A cysteine flanked by hydrophobic side chains marks this helical site on QatB, a protein of the Qat anti-phage system, here from Actinomycetes. The binder is a nanobody. Every structure and binding outcome below is predicted by a model, not measured.

Target: MPSDDPADSSTDNAPDDPDRPRPQEAPPARFRDTRRSLTSYARNGDSRDLRRALSHYVRSGYGGTTTMTRRLGATAVTAGRLGTMFQSGRTPDGTSLRDAALANGSDANAVLDAIVDAASPADGTQDKEASRVSIRNALSDLLVRFPDADLFALTEAQRNYVIERYAAFDVYARFCLDLQKTVLDKAPDAVTGMRRLRYIREFISEQVSASFRRIRDEDAPPTTRSIAQLTRAALRETLAVFEEYTS

Starting nanobody: QVQLVESGGGSVQPGESLRLSCQASGRTILFFFMAWYRQAPGKQRELVARIGILGDTDYGDSAWGRFTISRDNTRNTVYLQMTSLNVEDTAVYYCNGLDPFGGPDEEDFEYWGRGTQVTVSS

Predicted complex (target, then binder):
Amino acid sequence: MPSDDPADSSTDNAPDDPDRPRPQEAPPARFRDTRRSLTSYARNGDSRDLRRALSHYVRSGYGGTTTMTRRLGATAVTAGRLGTMFQSGRTPDGTSLRDAALANGSDANAVLDAIVDAASPADGTQDKEASRVSIRNALSDLLVRFPDADLFALTEAQRNYVIERYAAFDVYARFCLDLQKTVLDKAPDAVTGMRRLRYIREFISEQVSASFRRIRDEDAPPTTRSIAQLTRAALRETLAVFEEYTS
Amino acid sequence: QVQLVESGGGSVQPGESLRLSCQASGRTILFFFMAWYRQAPGKQRELVARIGILGDTDYGDSAWGRFTISRDNTRNTVYLQMTSLNVEDTAVYYCNGLDPFGGPDEEDFEYWGRGTQVTVSS
């Protein structure tokens, strides 16, 4: 259909149009201390300000490590589904992952979309869409890191990598939903703002990976702990580290 | 890989309205900062409107009060509703997207469409 679909046009032109941006709301008070530190980071690039912002984000923004870990429960569940799918080669409903993905289409994008759909079915909410973006980007990073990876036969190292990137990206996506505007508004220019956000993404990713390594080392020899349980533990560790940056 | 394709340009008379669309493909624009820029012949490209991931907007001086940017993440599309068009609005209009999940280089986090022509003449 052409982009001038009458339904789209009528929606955009009405005063009560649900697609029209709402008037800008006041920033949430729970992020006030986070925004202050993050503003300094956006302007100057000093990682000490980022660490301070992350501490306030967990402590004041989400009520501490335990509360925020609970809010990331869906992240852990989704990581478990993703990991189980790659381990078993089957979607949650028991069909072959390869067959389900290739039925969606043979190009790389269609295959990735099918995997995202299987691991995190759309439900129209922003949080679910953030999770789906995080999976898609983790899969893309996997293929950059391991160009010869077979998405239908990942090695254990490749599965661990994608789970860790997914978890990190989901934390980063939540941070973006909460605070991306502050970084872009306060940076000297848009390109610098994007570089600040990239550094935040990699900073979070490095800590998430370190947390997963620590948790897996605690579980040697192998335990019965599920991928979801390991992810929850790694996220809790990550958030605890962030919260303590200002102790 | 992200592609941005603009549509809805055309020729109109002063005072009329147009609605531009920018369809993204390859990845969702959920986290993209999206913008419209324009470039008139012999002039530098200038910001028309910008919209953040929560729907917050900024407008360039030439667009303020007359144009409205909006986004529909479910259709992976950004719109520019232009009203009260005048001859000075004649330009090629470009869709722009900034992806905070992108790679280290500008080519990996910034995307441009090919543009759509808007012509306002009597």

Numbering runs sequentially along each chain, not by an antibody scheme. The cysteine is the target's C176. At the start, the binder's F31 (CDR1) and I53 (CDR2) lie against it, while F101 (CDR3) rests on the target's F169 and Y172. Each mutant is built on, and compared with, the best design so far.

## Mutant 1: E106Y

Incorporating E106Y in CDR3 is predicted to reduce affinity. The glutamate only grazes the target's V191 and R195; the tyrosine lies against R195 and R198, and the binder shifts. Losing a negative charge near arginines may cost more than the ring adds.

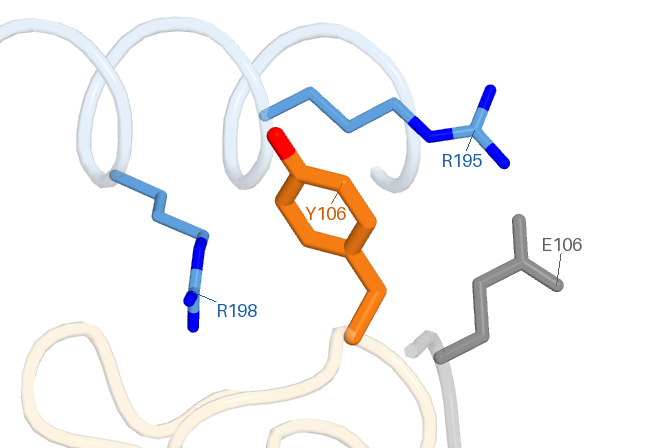
E106Y beside target R195 and R198, with the old binder laid onto the new pose (old side chain gray, new orange, target residues blue). The close-ups each come from a single predicted structure, whose polar contacts are dashed; a bond that most other predictions lack is treated as absent in the text.

## Mutant 2: F101Y

In silico, F101Y should lower affinity sharply. The phenylalanine sits among the target's V133, N137, F169, Y172 and A173, but with tyrosine the binder cannot be placed reliably. This largely hydrophobic pocket may have no room or partner for a hydroxyl.

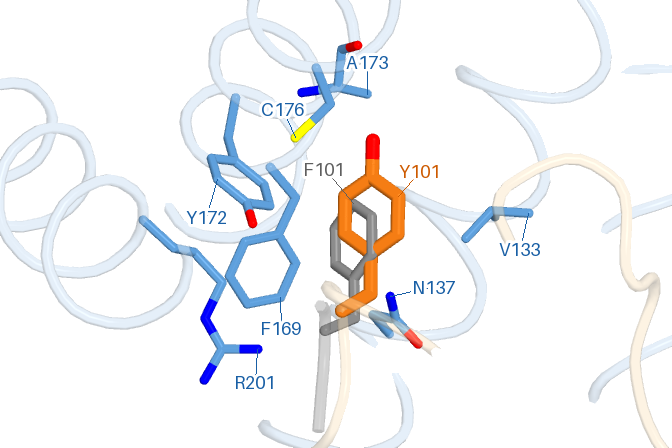
F101Y with target V133, N137, F169, Y172, A173 and R201.

## Mutant 3: L54F

Grafting L54F onto CDR2 greatly loosens the predicted grip. The leucine just brushes the target's Q126 and L177, and the mutant has no trustworthy pose. The ring may be too bulky here, though such slight contacts explain little.

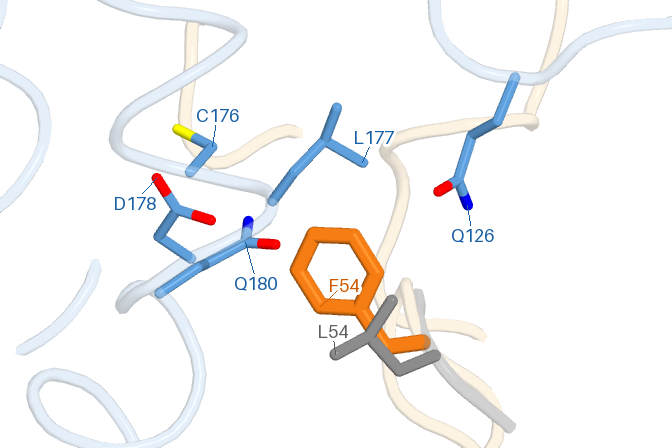
L54F near target Q126, L177 and Q180, with the mutant laid onto the earlier pose.

## Mutant 4: P100V, F101M

Bearing P100V and F101M in CDR3, the binder is expected to bind more strongly. Valine keeps proline's contact with the target's M194 and backbone hydrogen bond to Y172, loses the bond to R201, and adds C176 and L197. Methionine retains phenylalanine's contacts except N137. The binder shifts, shedding some CDR1 contacts with V133 and Q180. The pair may fit this hydrophobic surface better, though neither can be credited alone. Both carry forward.

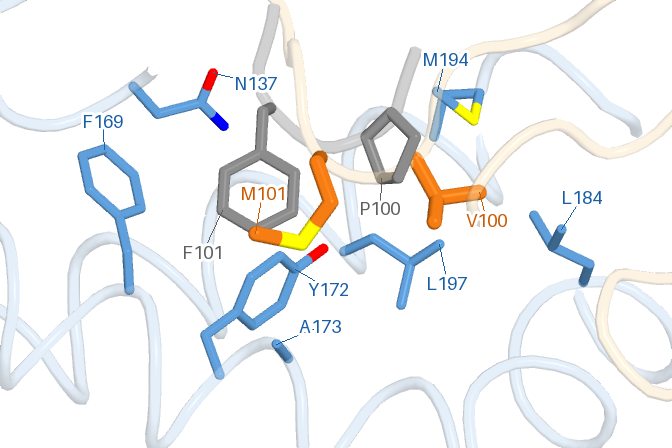
P100V and F101M with target F169, Y172, A173, M194 and L197.

## Mutant 5: F31W, D99S

With F31W in CDR1 and D99S in CDR3, predicted binding is far looser, and no dependable pose emerges. F31 had nestled against the target's A130, V133, A173, C176 and L177, whereas D99 only skimmed M194. An oversized indole is the likelier culprit, but the changes are not separated.

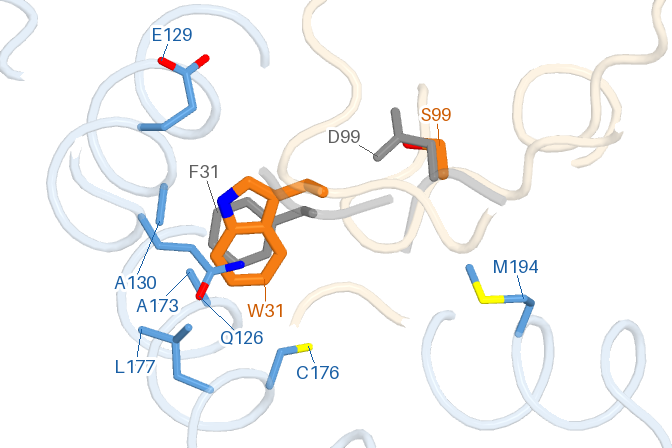
F31W and D99S with target A130, A173, C176, L177 and M194.

## Mutant 6: I53T, G55F, P104A

Incorporating I53T and G55F in CDR2 and P104A in CDR3 reduces computed affinity. As the binder shifts, position 53 trades packing against the target's C176, L177 and Q180 for hydrogen bonds to Q126 and Q180. Position 55 still finds no steady partner, and 104, formerly grazing R198, bonds to D141 through its backbone. The new bonds may not repay the lost hydrophobic contact.

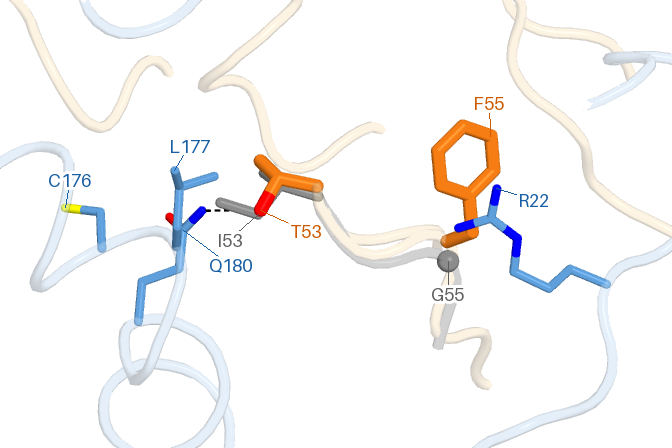
I53T and G55F with target R22, C176, L177 and Q180.

## Mutant 7: L98I, D105E

In silico, L98I and D105E in CDR3 should weaken binding greatly. Isoleucine meets the target's M194 as leucine did, while position 105 loses a faint contact with R198. The binder's M101 leaves F169 and gains a backbone bond to N137, and its D56 picks up Q24. These modest differences do not explain so large a drop.

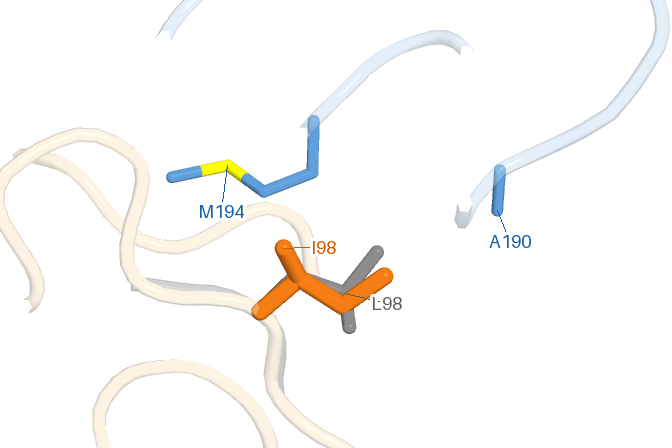
L98I beside target A190 and M194.

## Mutant 8: L30F

Grafting L30F onto CDR1 greatly improves the modelled grip. Leucine lay against only the target's E129; phenylalanine also reaches Q126 and L177. The broader ring probably covers surface that was left bare, outweighing the contact the binder's I53 loses with C176. F30 carries forward.

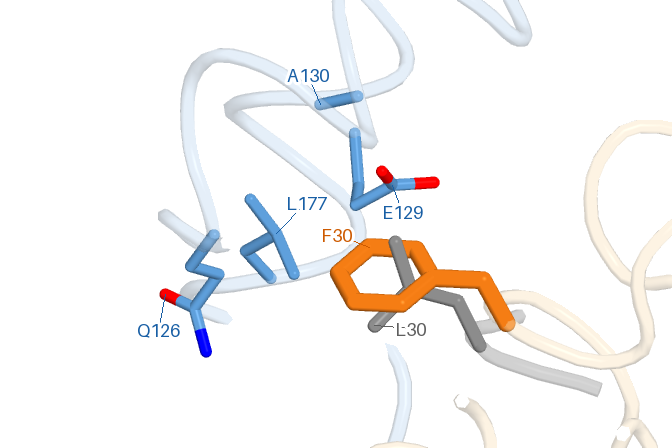
L30F with target Q126, E129, A130 and L177.

## Mutant 9: G26N, F30L, G102P

Bearing G26N and F30L in CDR1 and G102P in CDR3, the binder is predicted to bind much less strongly. Position 26 loses its light touch on the target's R136, and leucine gives up L177. Proline makes a backbone bond to R201, but the binder's M101 and G103 lose theirs, and the pose moves despite new CDR2 contacts. Removing the ring at 30 plausibly explains much of the loss.

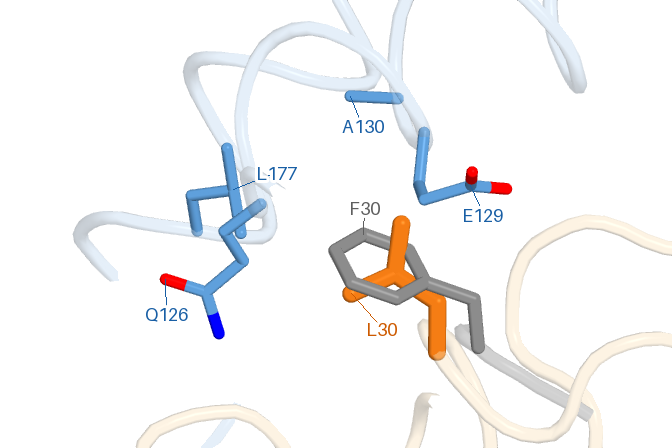
F30L with target Q126, E129, A130 and L177.

## Mutant 10: M101F, G102W

With M101F and G102W in CDR3, predicted binding is looser. Compared with methionine, phenylalanine leaves the target's V133 and A173 for N137 and R201. Tryptophan, replacing a glycine that scarcely made contact, also lies against N137, F169 and R201, while the binder's V100 loses C176. The two rings may compete for one space.

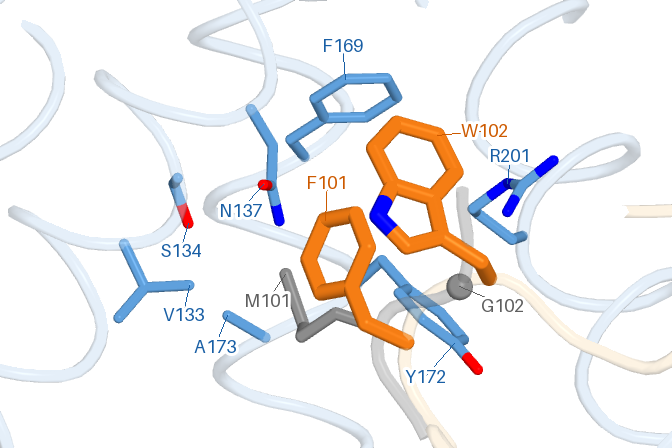
M101F and G102W with target V133, N137, F169, Y172, A173 and R201.

## Mutant 11: G102W

Incorporating G102W alone leaves predicted affinity about the same. The tryptophan now lies against the target's M194, R195 and R198 and hydrogen-bonds to the M194 backbone, perhaps offset by the binder's G103 losing its bond to R201. This points to F101, or the pairing of rings, as the previous mutant's problem. The best design so far keeps glycine.

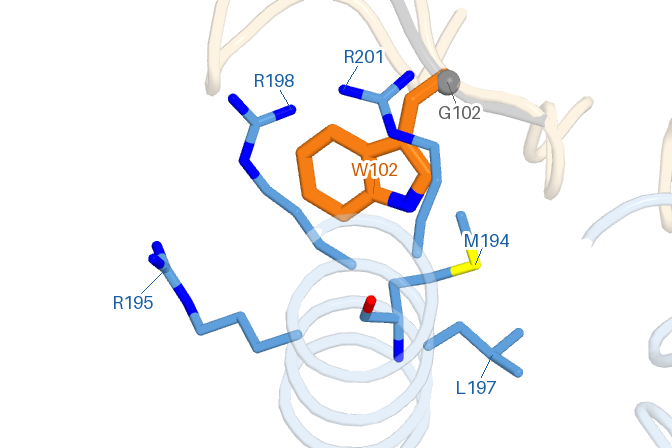
G102W with target M194, R195, L197, R198 and R201.

## Mutant 12: T28N, D56N, F109L

In silico, T28N, D56N and F109L, one in each CDR, should lower affinity steeply. Position 28 stays marginal, moving from the target's V133 to E129. N56 still touches K181 but cannot form aspartate's salt bridge. L109 keeps M194 and adds R198, which the binder's E106 loses as the pose shifts. Lost charge pairing may contribute, but no change is isolated.

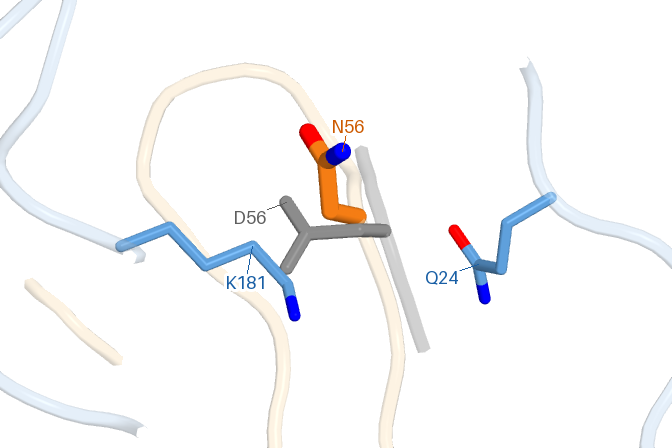
D56N beside target Q24 and K181.

## Mutant 13: F31Y, T57S

Grafting on F31Y in CDR1 and T57S in CDR2 loosens the computed grip considerably. Tyrosine hydrogen-bonds to the backbone of the target's A130 but loses phenylalanine's contacts with A173 and C176; position 57 remains peripheral. The binder shifts, gaining a salt bridge to D185 while losing the one to K181, and its F30 leaves L177. The hydroxyl probably pulls the ring off its hydrophobic seat.

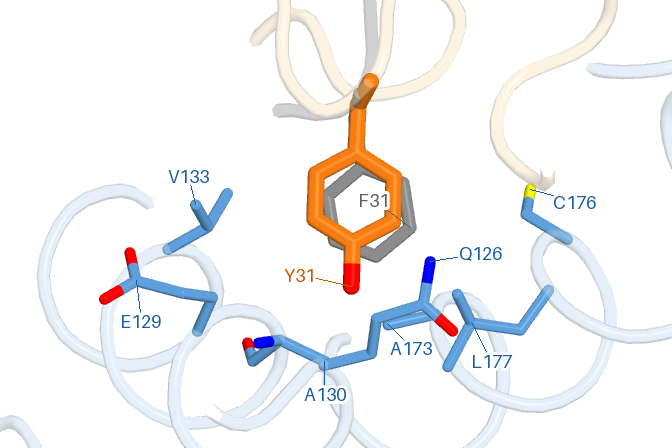
F31Y with target A130, V133, A173, C176 and L177.

## Mutant 14: F33V, D58K, G102W

Bearing F33V in CDR1, D58K in CDR2 and G102W in CDR3, the binder is expected to bind more strongly. Valine keeps the contact with the target's L184, and neither residue at 58 has a steady partner. Tryptophan covers M194, R195 and R198, with a backbone bond to R201. The binder's I53 regains C176, while D56 loses its salt bridge.

Since G102W alone made little difference, the gain probably needs one or both companions. The aspartate at 58 lay near the target's D185 in the starting design, so lysine might relieve repulsion. All three carry forward.

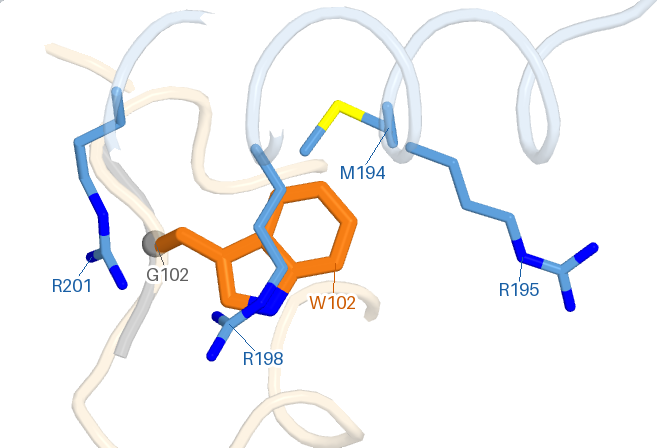
G102W with target M194, R195, R198 and R201.

## Mutant 15: L54T, F109W

With L54T in CDR2 and F109W in CDR3, predicted binding roughly matches the best design so far. Threonine still meets the target's L177, and tryptophan keeps V191 and M194. The binder's R50 gains a salt bridge to D185 while its F30 loses L177, perhaps an even trade. Neither change is kept.

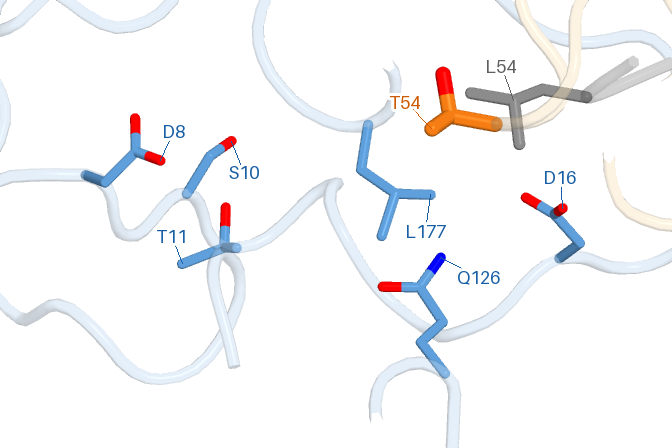
L54T near target Q126 and L177.

## What the target wants

The best design overall is mutant 14, combining L30F, F33V, D58K, P100V, F101M and G102W. It has a confidently modelled interface and is predicted to bind far better than the start.

Final nanobody: QVQLVESGGGSVQPGESLRLSCQASGRTIFFFVMAWYRQAPGKQRELVARIGILGDTKYGDSAWGRFTISRDNTRNTVYLQMTSLNVEDTAVYYCNGLDVMWGPDEEDFEYWGRGTQVTVSS

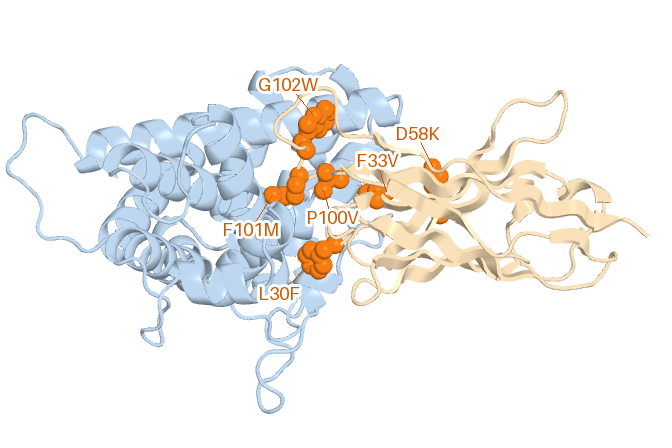
The final complex, target pale blue and binder pale orange, with side chains that differ from the start as orange spheres.

The predictions favor hydrophobic side chains of well-matched size around the target's C176 and L177: phenylalanines at binder positions 30 and 31, and isoleucine at 53. In CDR3, they favor valine at 100 paired with methionine at 101, covering the target's C176, L197, F169 and Y172, with backbone bonds to Y172 and R201. The binder's L98 and an aromatic ring at 109 cover the target's M194. Tryptophan fits at 102 beside M101, but improves the prediction only alongside V33 and K58. Glutamate is preferred to tyrosine at 106, near the target's arginines.

The predictions disfavor tyrosine at 101, phenylalanine at 54 and adjacent rings at 101 and 102. Tyrosine or tryptophan at 31 and threonine at 53 also look risky, though each was tried only with other changes. Here, new hydrogen bonds do not appear to make up for lost hydrophobic fit.